How does a binder grip a surface where greasy side chains lie among charged ones, and where helices run beside a strand whose backbone can form hydrogen bonds? Burying nonpolar groups is generally favorable, but every polar group stripped of water needs compensation. This is the problem posed by a site on the addiction module antitoxin RelB from Wolbachia, and the binder here is a nanobody. All structures and outcomes below reflect a computational model's picture of the interface, not laboratory measurements.

Target sequence, possibly one domain of the protein: MGYDIIYSKRVLEEDFLALPQTIRSRVRRAVDSRLATNPKAIGKALSHEFKGYFRIRVSDYRVIYRINYLKHTVTITAMGHRKDIYERSPK

Starting nanobody: EVQLVESGGGLVQPGGSLRLSCAASGFTNFRIQNIGWVRRAPGKGEELVARIIPVLENTSYADSVKGRFTISADISKNTAYLQMNSLRVEDTAVYYCAKLDSVSTSLNPDLDYWGQGTLVTVSS

Predicted complex (target, then binder):
């Protein structure tokens, strides 16, 4: 049983387009194949101000997400370069 | 006001192909919307056969059409397309272009807006 993916408005309006073209395709594949299948196992749980969030890596870039186990959904809340992604609020 | 105008329907033989177009207008930001094709056949419920979020090129397909239908979008023209190949008699339906109520990969969303529909008839 797979997970439905929900994209935040900021990801759609800003984060995705800020990714390099070659990273965009890899992020799409990672989200569609890996996160939709087993989001807890393939990601790393975050702590501190990001407690309750997870991330996966795509090269030097990160995809930040939350899991709703009851609804079987993954909400993608941010995407960005590892140097920048943790400087903003996870919400 | 949001408008979705479908075109490209018609009569085709089994095994044939058709390309449906959905011209969208009135969106502030078409590229972030979740646009889908919903079909309705007499005596049957609605089926979302394909959806796309254009900016992501993110798509999902119903099992009934996987491998045969391809959804795409041209952001510069605010237009979504459904390429239907290897058509079968059971694909006969009115096809509606719709804006879905959530930006998700779900194939069971509510619809916010839809067009008038275009009839696709697959028959010998």
């Amino acid at each position: 049983m797979g997970y439905d993916i929900i994209y935040s408005k900021r990801v759609l309006e800003e984060d995705f387009l800020a990714l390099p073209q070659t990273i965009r395709s890899r992020v799409r594949r990672a989200v569609d194949s890996r996160l939709a299948t087993n989001p807890k196992a393939i990601g790393k749980a975050l702590s501190h101000e990001f407690k309750g969030y997870f991330r996966i890596r795509v090269s030097d870039y990160r995809v930040i997400y939350r899991i709703n186990y009851l609804k079987h959904t993954v909400t993608i809340t941010a995407m960005g370069h590892r140097k920048d992604i943790y400087e903003r609020s996870p919400k | 006001e949001v408008q979705l105008v479908e075109s490209g329907g018609g009569l085709v033989q089994p095994g044939g192909s058709l390309r449906l177009s959905c011209a969208a207008s009135g969106f502030t930001n078409f590229r972030i919307q979740n646009i889908g094709w919903v079909r309705r056949a007499p005596g049957k419920g609605e089926e979302l056969v394909a959806r796309i979020i254009p900016v992501l090129e993110n798509t999902s397909y119903a099992d009934s059409v996987k491998g045969r239908f391809t959804i795409s979008a041209d952001i510069s023209k605010n237009t979504a397309y459904l390429q239907m190949n290897s058509l079968r008699v059971e694909d006969t339906a009115v096809y509606y272009c719709a804006k879905l109520d959530s930006v998700s990969t779900s194939l069971n969303p509510d619809l916010d807006y839809w067009g008038q529909g275009t009839l696709v008839t697959v028959s010998s």

Numbering runs sequentially along each chain, not by an antibody scheme. Each variant is made from the best design so far, the incumbent, and compared with it.

## Variant 1: position 105

In the binder's CDR3 loop, Thr105 pairs backbone to backbone with target Ile5, makes a further hydrogen bond to that backbone and packs against the residue. What does phenylalanine in place of Thr105 do?

Result: Predicted affinity decreases, and the starting design stays. The variant cannot be placed on the target with confidence. Plausibly, a bulky ring with no hydroxyl fits poorly so close to the strand.

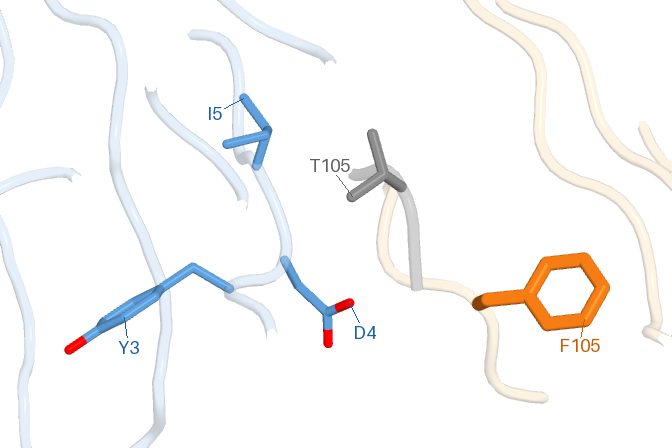
Phenylalanine (orange) in place of Thr105 (gray), laid onto the earlier design's pose, with target Tyr3, Asp4 and Ile5 in blue. The close-ups each come from a single predicted structure, whose polar contacts are dashed; the discussion ignores those that don't recur across predictions.

## Variant 2: position 28

The binder's Thr28, in CDR1, has no lasting contact with the target. Does proline in place of Thr28 matter?

Result: Predicted binding is essentially unchanged, so threonine stays. Proline also sits clear of the target, and the loop appears to tolerate its rigidity.

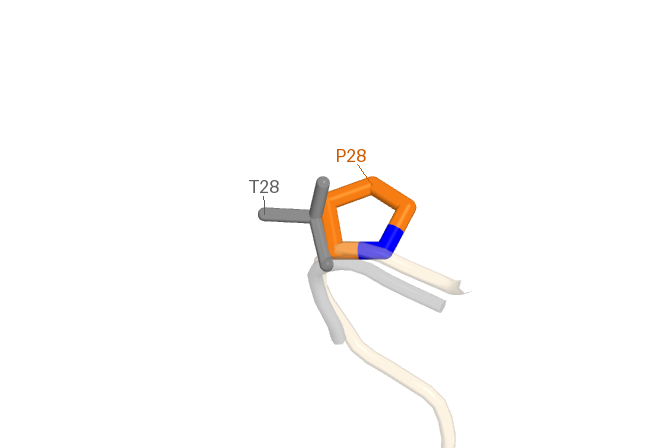
Proline in place of Thr28, with no target residue near enough to draw.

## Variant 3: position 56

Leu56 of CDR2 nestles against target Tyr7, Leu12 and Phe16 and makes a backbone hydrogen bond to target Arg28. How does aspartate in place of Leu56 fare?

Result: The variant is expected to be a far weaker binder and is dropped. No reliable bound arrangement emerges. The likely cause is that a carboxylate gives up leucine's nonpolar packing and is costly to bury, even with an arginine nearby.

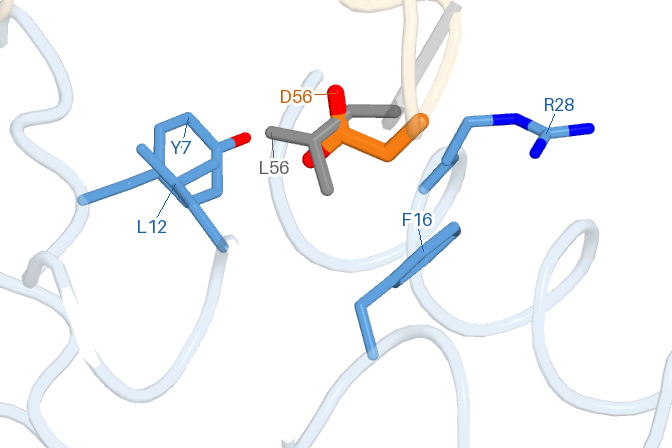
Aspartate in place of Leu56, laid onto the earlier design's pose, with target Tyr7, Leu12, Phe16 and Arg28.

## Variant 4: position 105

The binder's Thr105 holds target Ile5 through hydrogen bonds and packing. What follows from another polar residue, glutamate, in place of Thr105?

Result: This edit is predicted to impair binding and is not kept. The nanobody's placement becomes uncertain. Glutamate is long, and its charged side chain cannot donate a hydrogen bond, so it probably cannot reproduce threonine's fit.

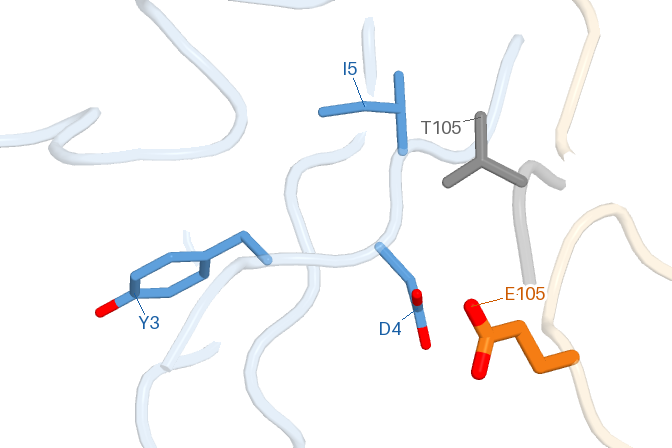
Glutamate in place of Thr105, laid onto the earlier design's pose, with target Tyr3, Asp4 and Ile5.

## Variant 5: position 58

Asn58 of CDR2 forms a hydrogen bond with target Asp32. What is the effect of serine in place of Asn58?

Result: The variant is predicted to bind more tightly and becomes the incumbent. Ser58 only grazes target Tyr7, Arg28 and Asp32, while the binder's Ser106 gains contact with target Asp4. The lost hydrogen bond may have been worth little, and a smaller side chain may let the loops settle better.

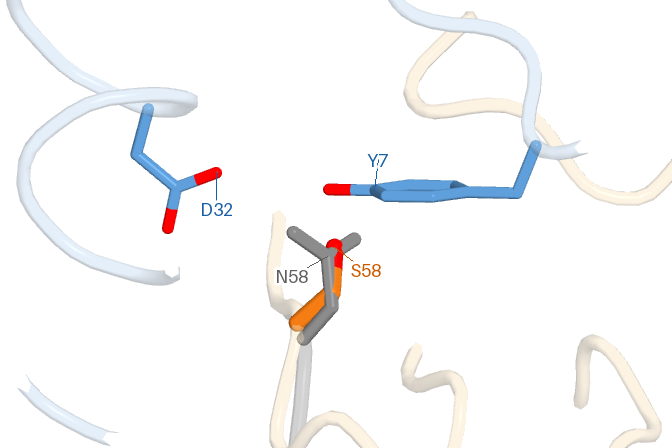
Serine in place of Asn58, with target Tyr7 and Asp32.

## Variant 6: position 56

The binder's Leu56 rests on target Tyr7, Leu12 and Phe16, with a backbone hydrogen bond to Arg28. How does this patch receive tryptophan in place of Leu56?

Result: The variant underperforms in silico, and leucine stays. Tryptophan packs against the same patch plus target Arg28, Val31, Asp32 and Met79, and hydrogen bonds to Tyr7 and Asp32. The binder's Val103 gains packing on Tyr7, but the backbone bond to Arg28 disappears, as does Ser106's contact with Asp4. The large ring may shift the nanobody out of its better seating, which added contacts need not repay.

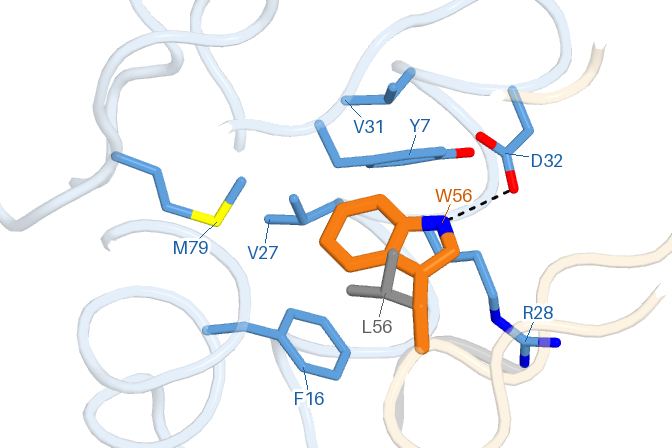
Tryptophan in place of Leu56, with target Tyr7, Phe16, Val27, Arg28, Val31, Asp32 and Met79.

## Variant 7: position 106

Ser106 of CDR3 lies against target Asp4. What happens with aspartate in place of Ser106?

Result: The nanobody is predicted to bind more weakly, so the incumbent stands. The new carboxylate sits close to that of Asp4. Repulsion probably contributes, as may the loss of a small, neutral side chain.

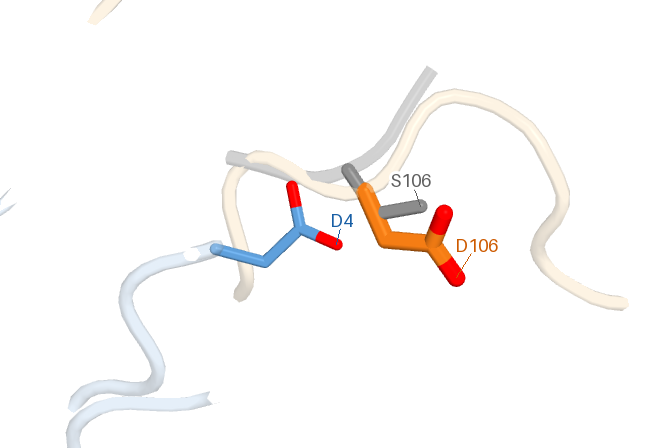
Aspartate in place of Ser106, with target Asp4.

## Variant 8: position 32

Ile32 of CDR1 packs against target Leu12 and Glu13. Does methionine in place of Ile32 make a difference?

Result: The two designs perform about equally in silico, and isoleucine is retained. Methionine touches the same residues, suggesting that either nonpolar shape can cover this part of the helix.

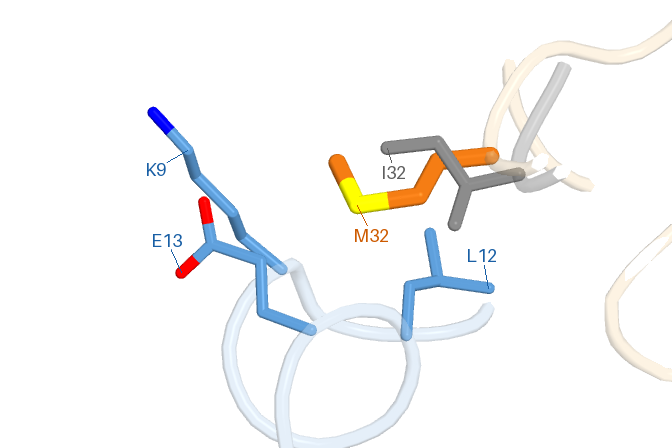
Methionine in place of Ile32, with target Lys9, Leu12 and Glu13.

## Variant 9: position 31

Arg31 of CDR1 brushes target Glu13 and Leu17. What comes of glycine in place of Arg31?

Result: Predicted affinity holds roughly steady, and the edit is not carried forward. Glycine makes no persistent contact, so the arginine seems to contribute little despite the nearby glutamate.

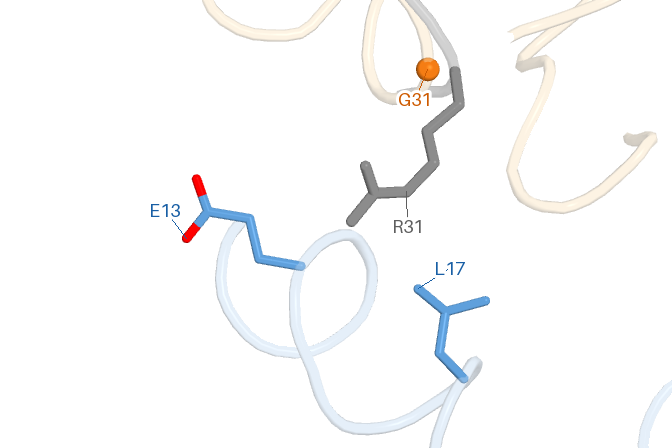
Glycine in place of Arg31, with target Glu13 and Leu17.

## Variant 10: position 53

Ile53 of CDR2 leans on target Tyr7. How does phenylalanine in place of Ile53 compare?

Result: A weaker binder is expected, and isoleucine remains. The modelled complex is too uncertain to assign new contacts. Aromatic rings can stack, but this space may not accommodate a larger, flatter side chain.

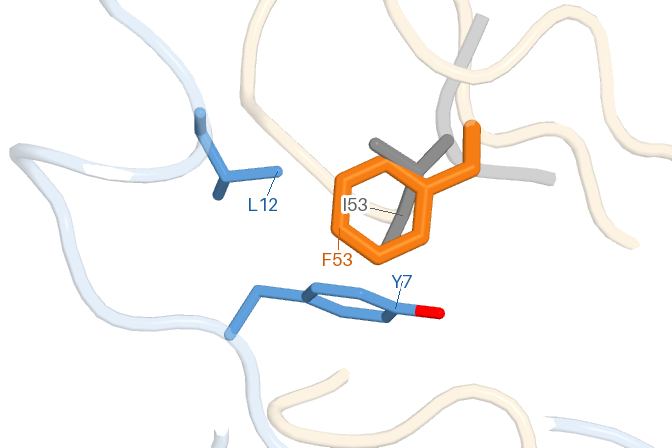
Phenylalanine in place of Ile53, with target Tyr7 and Leu12.

## Variant 11: position 105

The binder's Thr105 both hydrogen bonds to target Ile5 and packs against it. What does serine in place of Thr105 do?

Result: Predicted affinity decreases, and threonine is kept. Serine preserves the hydrogen bonds but loses the packing, which points to a role for threonine's methyl group. Together with phenylalanine and glutamate, this suggests a need for a compact, branched side chain bearing a hydroxyl.

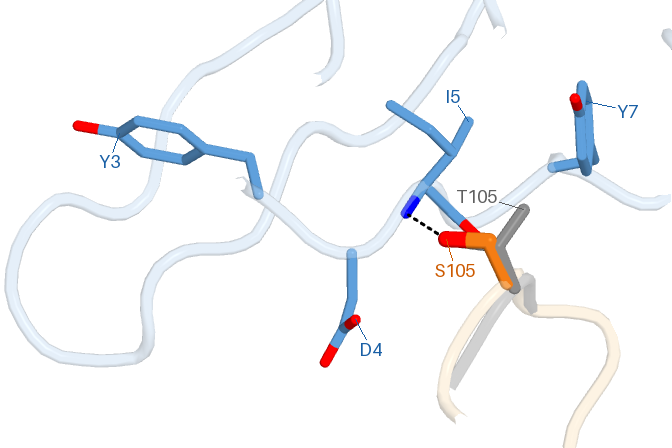
Serine in place of Thr105, with target Tyr3, Asp4, Ile5 and Tyr7.

## Variant 12: position 101

Asp101 of CDR3 makes no consistent contact with the target. What is the effect of reversing its charge, with arginine in place of Asp101?

Result: Predicted affinity increases greatly, and this variant becomes the incumbent, carrying Ser58 with it. Arg101 has no consistent target contact either, so the contacts do not explain the gain. A change in loop conformation or in longer-range electrostatics is possible, but both are conjecture.

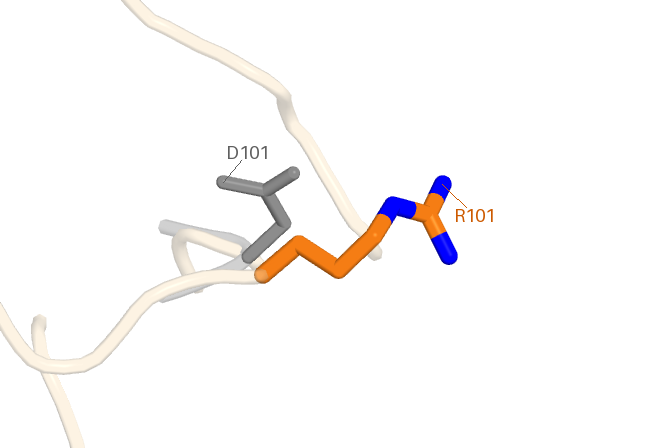
Arginine in place of Asp101, with no target residue near enough to draw.

## Variant 13: position 106

The binder's Ser106 sits against the negatively charged target Asp4. How does arginine in place of Ser106 fare?

Result: The edit is predicted to impair binding and is discarded. Arginine keeps the packing and even forms a salt bridge with Asp4, but the pairing may not repay the cost of desolvating and immobilizing a long side chain. Since both charges underperform here, small size or neutrality seems to matter more.

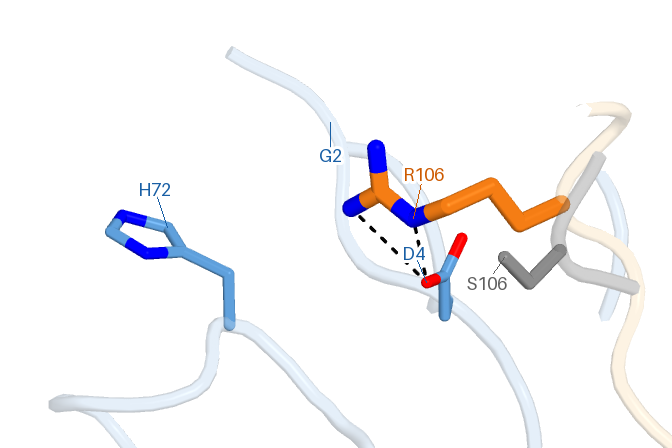
Arginine in place of Ser106, with target Gly2, Asp4 and His72.

## Variant 14: position 57

Glu57 of CDR2 forms a salt bridge with target Arg28 in the starting design, but only skims it in the incumbent. Does glutamine in place of Glu57 matter?

Result: Predicted binding stays about level, and glutamate remains. Glutamine touches Arg28 just as lightly, so the charge appears dispensable in this design.

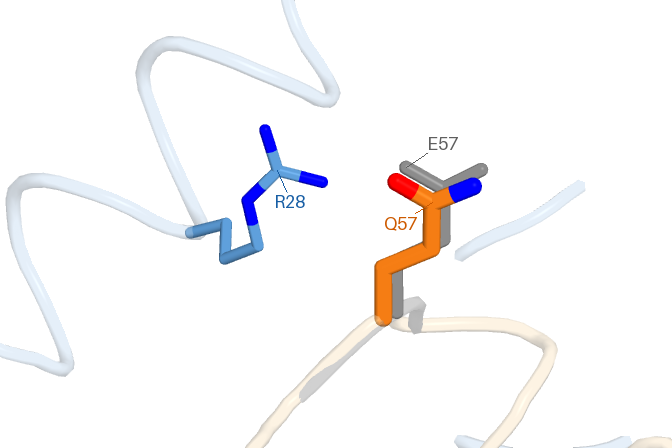
Glutamine in place of Glu57, with target Arg28.

## Variant 15: position 31

The binder's Arg31 now makes glancing contact with target Leu12, Glu13 and Leu17. What follows from tyrosine in place of Arg31?

Result: The variant is expected to bind about as well as the incumbent, which stays. Tyrosine has the same faint contacts. With glycine also tolerated, this position probably lies on the rim of the interface.

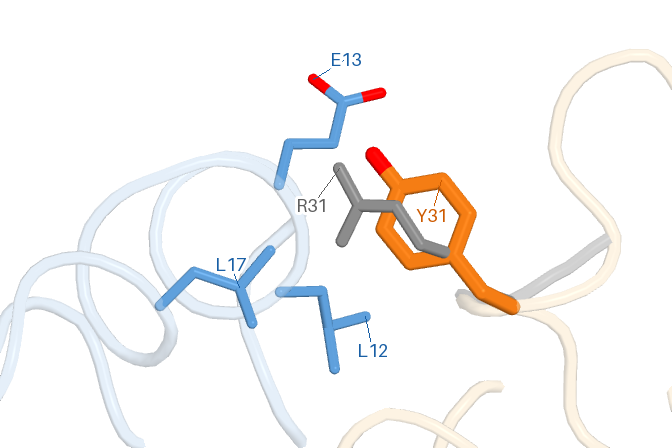
Tyrosine in place of Arg31, with target Leu12, Glu13 and Leu17.

## Variant 16: position 103

Val103 of CDR3 shares a backbone hydrogen bond with target Tyr7 and packs against target Leu12. What happens with tyrosine in place of Val103?

Result: The variant outperforms the incumbent in silico and replaces it. Tyr103 keeps those contacts and adds packing on target Tyr7 and Lys9. Elsewhere in the binder, Ile32 reaches Lys9, while Ile53 loses its packing on Tyr7 and Ser104 its packing on target Ile6. The ring likely covers enough surface between strand and helix to outweigh these losses.

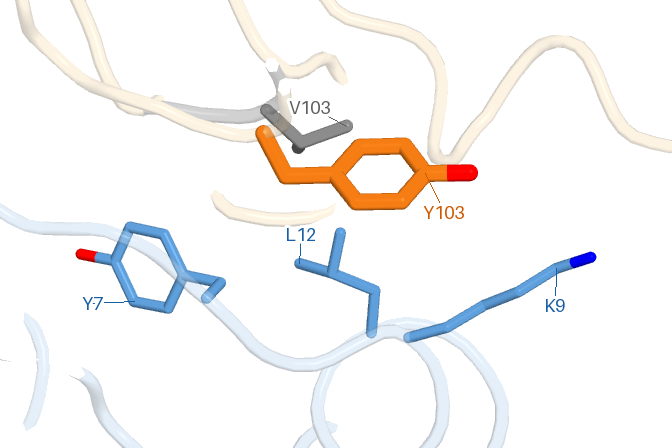
Tyrosine in place of Val103, with target Tyr7, Lys9 and Leu12.

## Variant 17: position 58

In the incumbent, Ser58 only just reaches target Tyr7. How does glycine in place of Ser58 compare?

Result: Predicted affinity hardly moves, so serine stays. Glycine lightly touches target Asp32. Serine's advantage over asparagine therefore probably comes from its small size more than its hydroxyl.

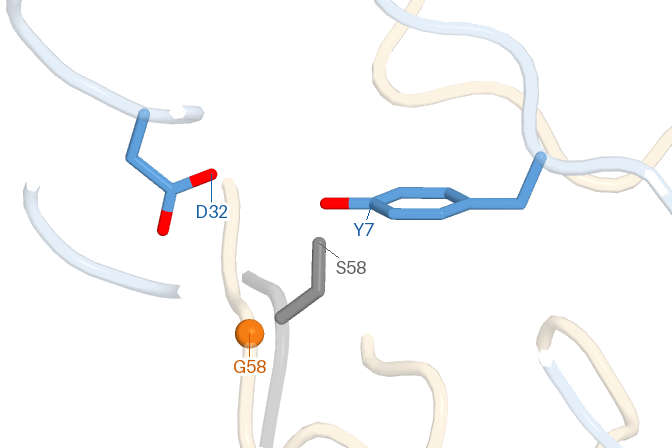
Glycine in place of Ser58, with target Tyr7 and Asp32.

## What this target wants

The best design carries serine in place of Asn58, arginine in place of Asp101 and tyrosine in place of Val103. It is predicted to bind far more tightly than the starting nanobody, with a confidently modelled interface.

Final sequence: EVQLVESGGGLVQPGGSLRLSCAASGFTNFRIQNIGWVRRAPGKGEELVARIIPVLESTSYADSVKGRFTISADISKNTAYLQMNSLRVEDTAVYYCAKLRSYSTSLNPDLDYWGQGTLVTVSS

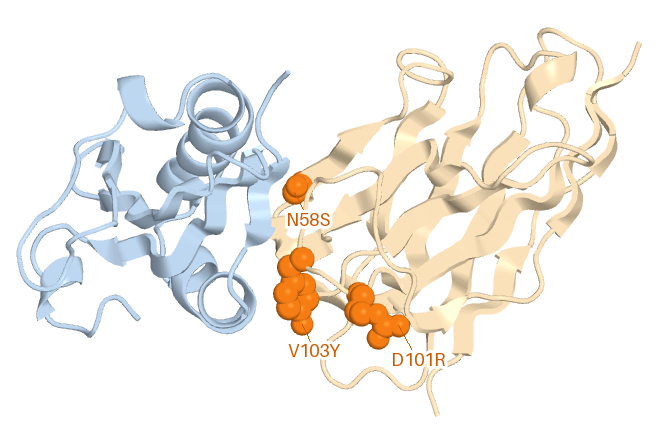
The whole final complex, with the target in pale blue, the binder in pale orange and side chains that differ from the start as orange spheres.

The predictions favor a CDR3 that pairs with the backbone of the target's strand, using threonine at binder position 105 against Ile5 and tyrosine at 103 across Tyr7, Lys9 and Leu12. They also favor medium-sized nonpolar side chains over the helical patch, notably the binder's Leu56 on target Tyr7, Leu12 and Phe16. The binder's Ile53 and Ile32 support it, with methionine an equal at 32, and the untested Val55 covers target Leu17.

Around this core, the predictions prefer a small residue at binder position 58, serine at 106 and, for reasons unclear, arginine over aspartate at 101. Positions 28, 31 and 57 tolerate the edits tried. The predictions argue against burying a charge at 56, putting large rings at 53 or 56, replacing Thr105 or charging position 106. On this surface, an extra contact or salt bridge does not by itself mean tighter predicted binding.